# Side-chain requirements of a nanobody interface with oxaloacetate decarboxylase

A surface built from β-strands and an acidic loop poses a mixed chemical problem: backbone groups, aliphatic side chains and carboxylates lie close together, and a binder must compensate for the water it displaces from the polar ones. The target here was such a surface on the oxaloacetate decarboxylase alpha chain from Bacteroidia, possibly a single domain of that protein. All structures and binding effects described were computed, and none was measured.

Target sequence: MEGKFFLVKGAQETPLQVGDTVKEGDVICYVEAMKTYNAIRAEFGGTVTAICVNPGDAVSEDDVLMKIG

Starting nanobody (VHH): QVQLVESGGGLVQPGGSLRLSCAASGFTDSIFIRAWFRQAPGKEREGVSWLAAEGGSTTYVDSVKDRFTISRHNANNTVYLQMNMLKPEDTAIYYCAARAVVTEDGILRLRKYWGQGTQVTVSS

The predicted pose of the binder on its target:
């Protein structure tokens, strides 16, 4: 069952952008699967250096989603 | 690393029940889906049931609906598959699976993890 990548789960959120800083535990993106937006959290703090997929893209095993430096 | 270990397989008569367990260890907070798959002799591996880590949504393949229930125990990182009204067609190796997003050297990557499988045999 494939997932879909999103930066926000609703219209009330501001999407993360390249150049933004994040802290450990911050929600940084979502993978939608089974009609549920599954929050993905930063394991470490850092700066978003790349967003490697577009919102709504299907994502599969081994896909790179984002880079944080 | 995420590691998955299944248990609970065995031989059961048609109409019987089994409960499979899948214990997860390692970086389990990165898991967003837990799932059960099965592979019957001579067939491709097929999905059976899925559980979302957030919200607890569940999905089943049509052939097991109303007979199988996927669940999770809150404290022990273990997912179960309760299998009722078993049929010979349910005979397979059952694998648990997990999908996670992991960070490696600053790179967020989608990963899928598999257990080694547990045999379920439904026979008269």
């Amino acid at each position: 069952m494939e997932g879909k990548f999103f930066l926000v789960k609703g219209a009330q959120e501001t999407p993360l952008q390249v150049g933004d800083t994040v802290k450990e535990g911050d929600v940084i993106c979502y993978v939608e699967a089974m009609k549920t937006y599954n929050a993905i959290r930063a394991e470490f703090g850092g700066t978003v250096t790349a967003i490697c997929v577009n919102p709504g893209d299907a994502v599969s095993e081994d896909d790179v989603l984002m880079k944080i430096g | 690393q995420v590691q998955l270990v299944e248990s609970g397989g065995g031989l059961v008569q048609p109409g019987g029940s089994l409960r499979l367990s899948c214990a997860a260890s390692g970086f389990t907070d990165s898991i967003f889906i837990r799932a059960w798959f099965r592979q019957a002799p001579g067939k491709e591996r097929e999905g059976v049931s899925w559980l979302a880590a957030e919200g607890g949504s569940t999905t089943y393949v049509d052939s097991v609906k109303d007979r199988f229930t996927i669940s999770r125990h809150n404290a022990n990182n273990t997912v179960y598959l309760q299998m009722n009204m078993l049929k010979p067609e349910d005979t397979a190796i059952y694998y648990c699976a997990a999908r996670a997003v992991v960070t490696e050297d600053g790179i967020l990557r989608l990963r899928k993890y598999w257990g080694q499988g547990t045999q379920v045999t439904v026979s008269s």

Residues were numbered sequentially along each chain, without an antibody numbering scheme. Each variant was made from the current lead, the best design up to that point, and compared with it.

## The CDR1 and CDR2 face

S57I replaced binder Ser57, a CDR2 residue that only grazed target Met34 and Thr36. Once this mutation was adopted, the binder was predicted to bind more tightly, and the variant became the current lead. Ile57 remained at the fringe of the same residues. A larger nonpolar group may suit the surroundings of the methionine, but the contacts did not explain the gain.

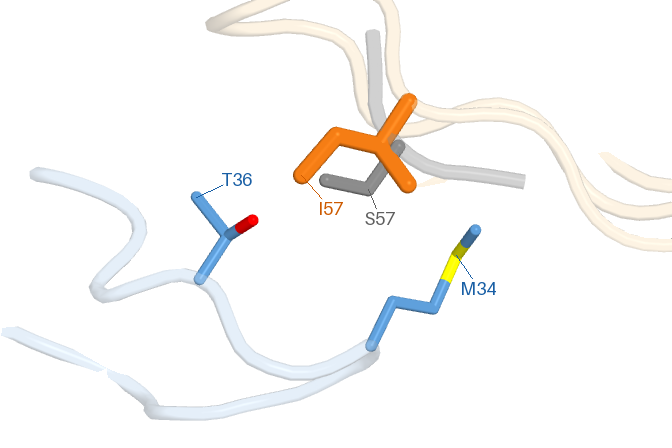
S57I is shown with target Met34 and Thr36, with the old side chain in gray, the new one in orange and target residues in blue. The close-ups each come from a single predicted structure, whose polar contacts are dashed; a bond that most other predictions lack is treated as absent in the text.

T28I/R34M altered binder Thr28 and Arg34 in CDR1, neither of which was in sustained contact with the target. When the binder took on this pair, its predicted engagement was preserved, and the lead was left unchanged. The new side chains also formed no lasting contacts. Elsewhere, binder Glu54 traded a hydrogen bond to the target Ala39 backbone for a salt bridge with target Arg41, without evident net benefit.

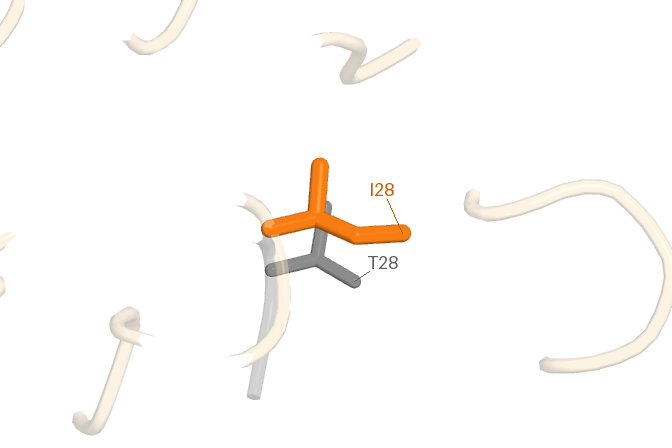
T28I is shown with no target residue near enough to be drawn.

F32L/V102A changed binder Phe32 in CDR1, which lay against target Val31 and Asn38, and Val102 in CDR3, which brushed target Glu43. Bearing these substitutions, the binder was expected to bind less strongly, and both were dropped. Leu32 kept the same partners, Ala102 had no stable contact, and binder Glu54 lost its hydrogen bond. Reduced nonpolar bulk at either position could have been responsible.

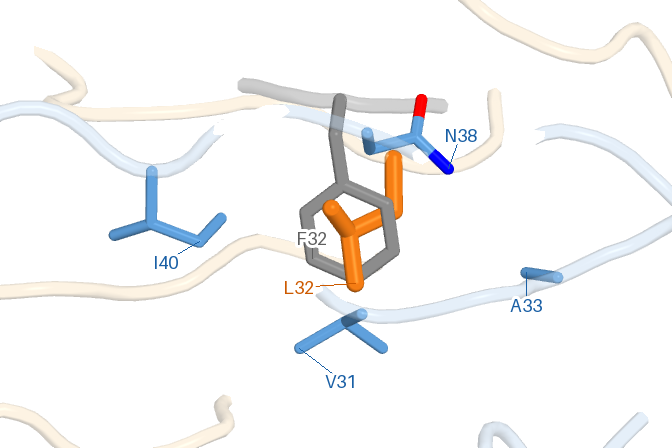
F32L is shown with target Val31, Ala33, Asn38 and Ile40.

## The CDR3 backbone pairing and the CDR1 contacts

I33R/G106Y replaced binder Ile33 in CDR1, which contacted target Ala33 and Met34, and Gly106 in CDR3, which shared a backbone hydrogen bond with target Ile68. Relative to the current lead, the pair weakened the modelled association and was not kept. Arg33 formed a salt bridge with target Glu2 and retained Met34 but lost Ala33. Tyr106 kept the backbone bond and rested against target Phe44, Ile68 and Gly69. The added contacts may not have repaid the cost of desolvating arginine or replacing a flexible glycine.

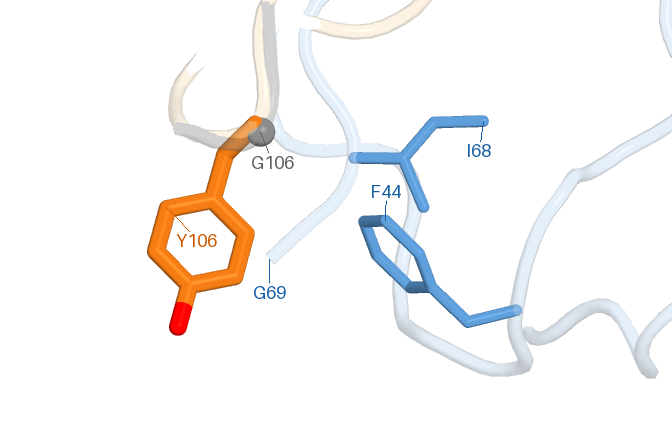
G106Y is shown with target Phe44, Ile68 and Gly69.

L110R changed binder Leu110 in CDR3, which touched target Glu2, Val59 and Ser60 while its backbone paired with Asp62 and Asp63. The computed call for L110R was that binding went down, so leucine stayed. Arg110 preserved the pairing and made salt bridges with target Glu2 and Glu61, while binder Lys112 lost contact with Glu61. Despite the acidic surroundings, partly burying a charge beside target Val59 probably cost more than the salt bridges returned.

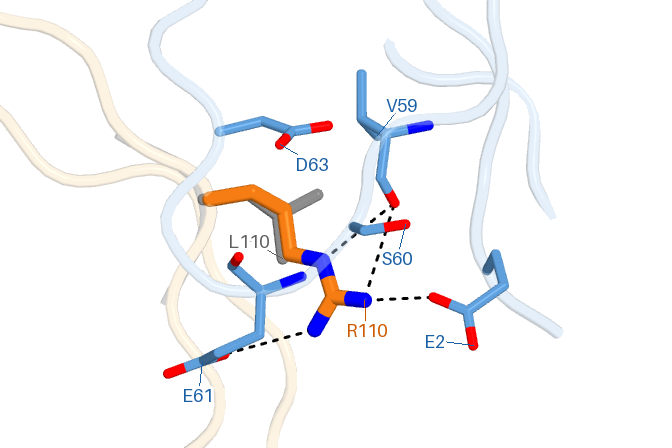
L110R is shown with target Glu2, Val59, Ser60, Glu61 and Asp63.

F32L was next made alone, removing the binder's aromatic ring from beside target Val31 and Asn38. With this mutation in place, the binder was predicted to bind more loosely, and Phe32 was retained. Leu32 reached the same residues, and binder Glu54 again lost its hydrogen bond, although that loss had been tolerated in T28I/R34M. The broad ring probably covered this strand surface better than leucine did, and F32L could by itself account for the earlier F32L/V102A result.

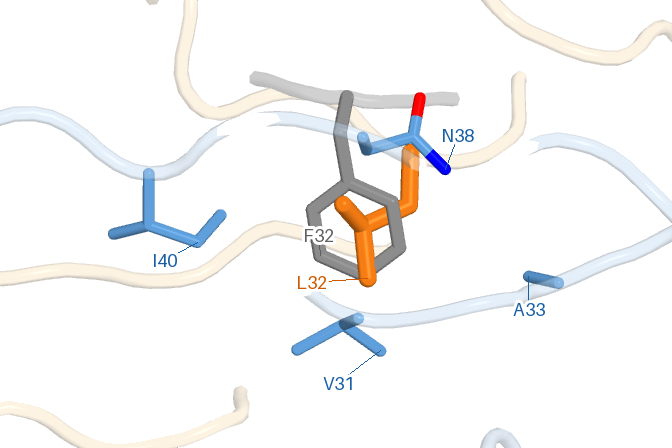
The single mutation F32L is shown with target Val31, Ala33, Asn38 and Ile40.

V101E/L110A altered binder Val101 in CDR3, which sat against target Ile40 and Leu65, together with Leu110, the neighbour of target Glu2, Val59 and Ser60. When the binder took on both, its predicted engagement was severely impaired, and the variant was discarded. Glu101 placed a carboxylate among target Val31, Ile40 and Leu65, while Ala110 kept only its backbone bonds. Charge in a hydrophobic patch and lost packing were both plausible causes, but their shares could not be separated.

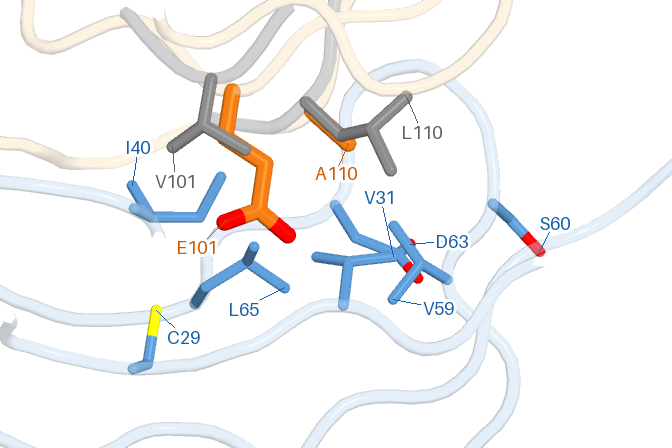
V101E/L110A is shown with target Val31, Ile40, Val59, Ser60, Asp63 and Leu65.

L110Y put an aromatic ring where binder Leu110 met target Glu2, Val59 and Ser60. Bearing this substitution, the binder was expected to bind with about unchanged strength, and the lead kept leucine. Tyr110 maintained the backbone pairing and the contacts with Val59 and Ser60. Together with the arginine and alanine variants, this suggested that the position suited a bulky, uncharged side chain.

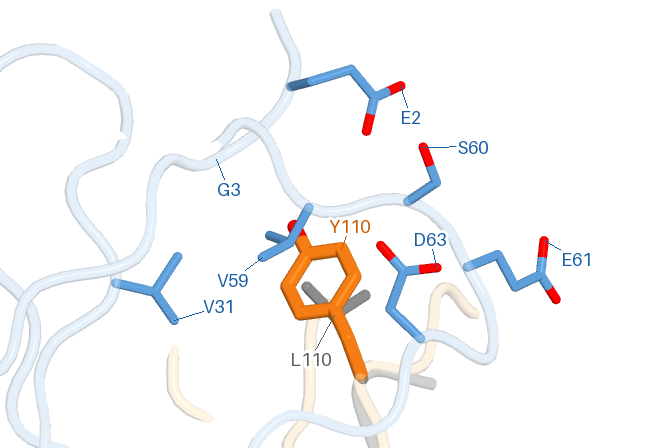
L110Y is shown with target Glu2, Val59, Ser60, Glu61 and Asp63.

## The acidic rim and the adjoining strands

R99A truncated binder Arg99 in CDR3, which lay along target Glu2, forming a salt bridge with its side chain and a hydrogen bond to its backbone. Relative to the current lead, R99A did not appreciably alter the modelled association and was not carried forward. Ala99 had no persistent partner, while binder Phe32 gained contact with target Ile40, and binder Ile33 with target Asn38. Either these adjustments compensated, or the salt bridge contributed little in competition with water.

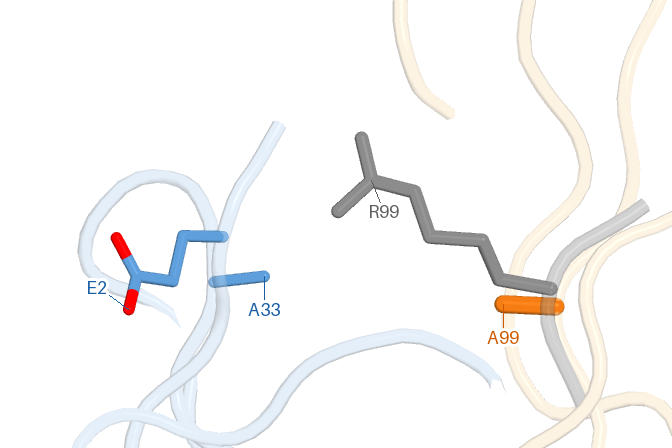
R99A is shown with target Glu2 and Ala33.

V102I/R111K made conservative changes in CDR3, where binder Val102 skimmed target Glu43 and binder Arg111 formed a salt bridge with target Asp62. The computed call was that binding went up, and this variant became the current lead. Ile102 remained marginal, Lys111 kept the salt bridge, and binder Glu54 lost its hydrogen bond to target Ala39. These contacts offered no clear explanation, and neither mutation could be credited individually.

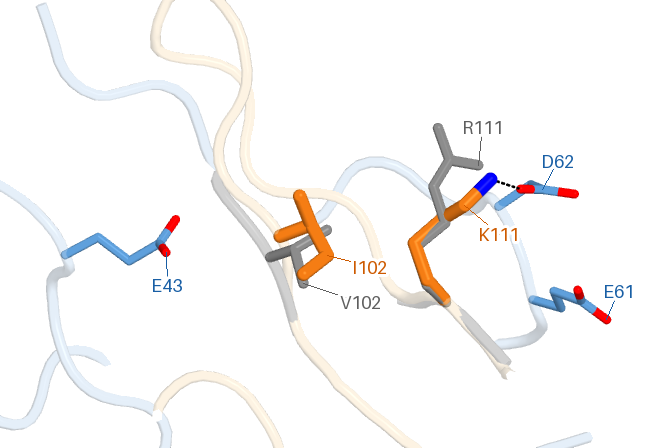
V102I/R111K is shown with target Glu43, Glu61 and Asp62.

I57T/R109N changed binder Ile57, at the edge of target Met34 and Thr36, and Arg109 in CDR3, which leaned on target Asp62 and hydrogen-bonded to its backbone. Once these mutations were introduced, the binder was predicted to bind far more loosely, and neither was kept. Thr57 stayed peripheral, while Asn109 lost the hydrogen bond and only grazed target Asp62, Asp63 and Val64. Asparagine was probably too short to hold the loop, although threonine may also have undone the benefit of Ile57.

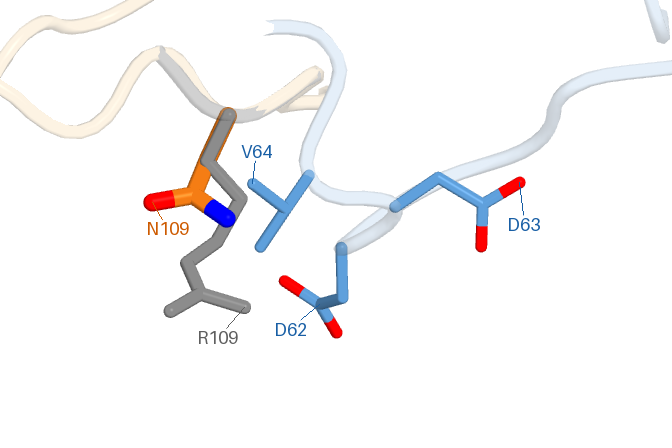
R109N is shown with target Asp62, Asp63 and Val64.

F32T/K111N replaced binder Phe32, which in this lead covered target Val31, Asn38 and Ile40, and Lys111, the salt-bridge partner of target Asp62. When the binder took on this pair, its predicted engagement was greatly impaired, and the lead stood. Thr32 no longer reached Ile40, Asn111 made only glancing contact with the acidic loop, and binder Arg99 disengaged from target Glu2. The losses of aromatic surface and charge pairing may both have contributed.

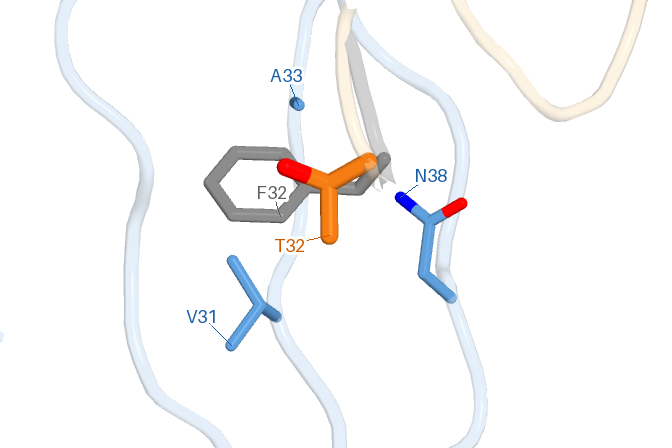
F32T is shown with target Val31, Ala33 and Asn38, with the old binder laid onto the new pose.

## CDR2 and the surface around target Asn38

E54Q removed the charge from binder Glu54 in CDR2, which by then formed a salt bridge with target Arg41. Bearing this substitution, the binder was expected to bind about as strongly as before, so the lead did not change. Gln54 settled against target Asn38 and Ala39 and hydrogen-bonded to the Ala39 backbone. One polar interaction had apparently replaced another of similar value.

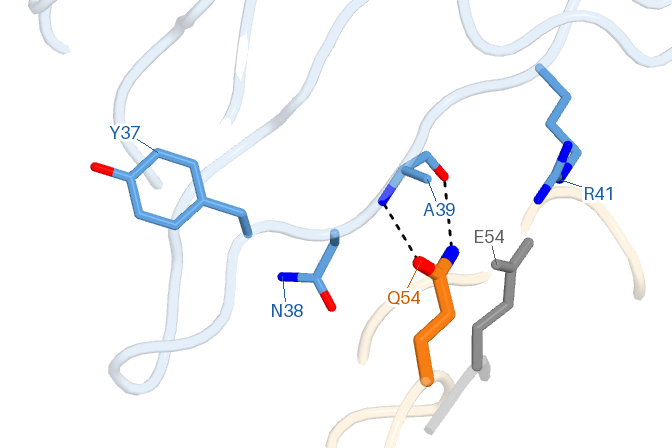
E54Q is shown with target Tyr37, Asn38, Ala39 and Arg41.

E54W/G106Q altered binder Glu54, paired with target Arg41, and Gly106, bonded through its backbone to target Ile68. Relative to the current lead, this combination weakened the modelled association and was set aside. Trp54 lay against Arg41 without the salt bridge, while Gln106 kept the backbone bond and touched target Gly69. Both variants that replaced Gly106 had now scored less well, which was consistent with a preference for glycine, but each carried a second mutation.

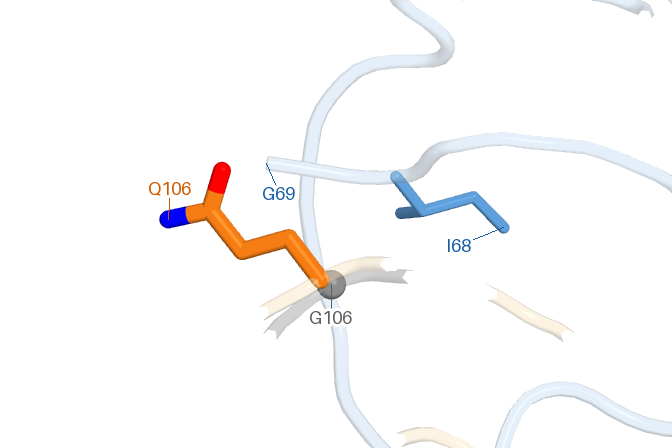
G106Q is shown with target Ile68 and Gly69.

F32N/W50I replaced two binder aromatics: Phe32, over target Val31, Asn38 and Ile40, and Trp50 in CDR2, beside target Met34. The computed call was that binding went sharply down, and the variant was rejected. Ile50 still contacted target Met34 and added Ala33, but Asn32 retained only faint contacts, and binder Ile33 lost its hold on target Met34. The result fitted a need for a large nonpolar group at position 32, although a cost from W50I could not be excluded.

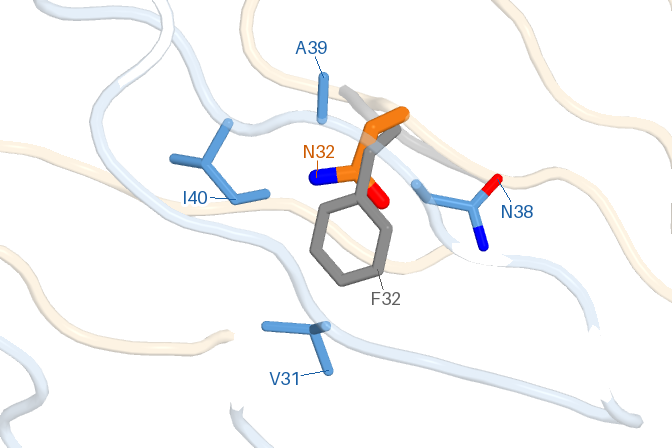
F32N is shown with target Val31, Asn38, Ala39 and Ile40.

E54Q/G55S changed binder Glu54, the partner of target Arg41, and the adjacent Gly55, which had no regular target contact. Once these mutations were adopted, the binder was predicted to bind more tightly, and the variant became the current lead. Gln54 again engaged target Asn38 and Ala39, while Ser55 nestled against target Thr36 and hydrogen-bonded to it. Because E54Q alone had been neutral, the gain probably came from the serine, either independently or in concert with Gln54.

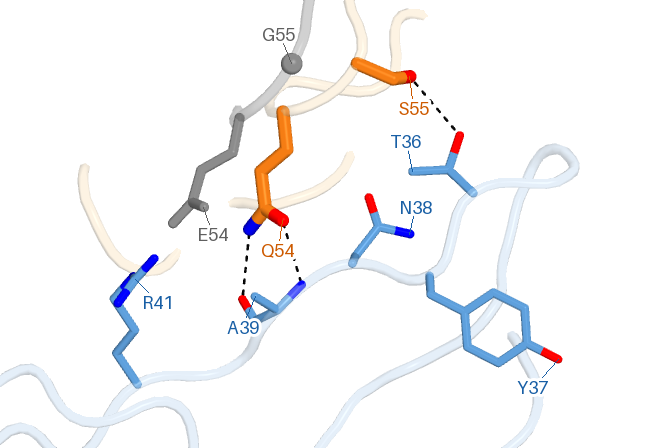
E54Q/G55S is shown with target Thr36, Tyr37, Asn38, Ala39 and Arg41.

## The interface as a whole

The best design overall carried E54Q/G55S/S57I/V102I/R111K. It was predicted to bind far better than the starting nanobody, and its interface was modelled with confidence.

Final sequence: QVQLVESGGGLVQPGGSLRLSCAASGFTDSIFIRAWFRQAPGKEREGVSWLAAQSGITTYVDSVKDRFTISRHNANNTVYLQMNMLKPEDTAIYYCAARAVITEDGILRLKKYWGQGTQVTVSS

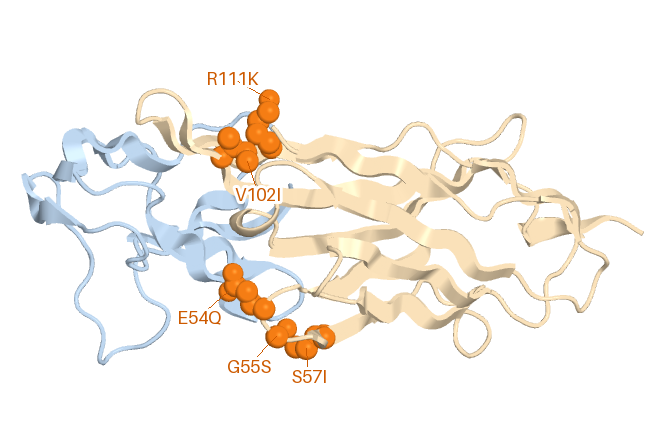
The final complex is shown with the target in pale blue, the binder in pale orange and the side chains that differ from the start as orange spheres.

The predictions favored a binder whose CDR3 paired with the target backbone between Asp62 and Ile68, through binder Gly106, Leu108 and Leu110. Around this pairing, they favored phenylalanine at binder position 32, over target Val31 and Asn38, and a bulky uncharged residue, leucine or tyrosine, at 110. Paired mutations suggested, less securely, keeping nonpolar side chains at binder positions 33 and 101, glycine at 106, and Arg109 and a cation at 111 against target Asp62. In CDR2, the preferred residues were Ile57 and the Gln54/Ser55 pair, which hydrogen-bonded to target Ala39 and Thr36.

The predictions disfavored shrinking binder Phe32 and placing charges where nonpolar side chains met the target. Although the site was acidic, salt bridges were an unreliable guide: binder Arg99 was dispensable, and the variants with new arginines at 33 or 110 gained salt bridges yet were predicted to bind more weakly.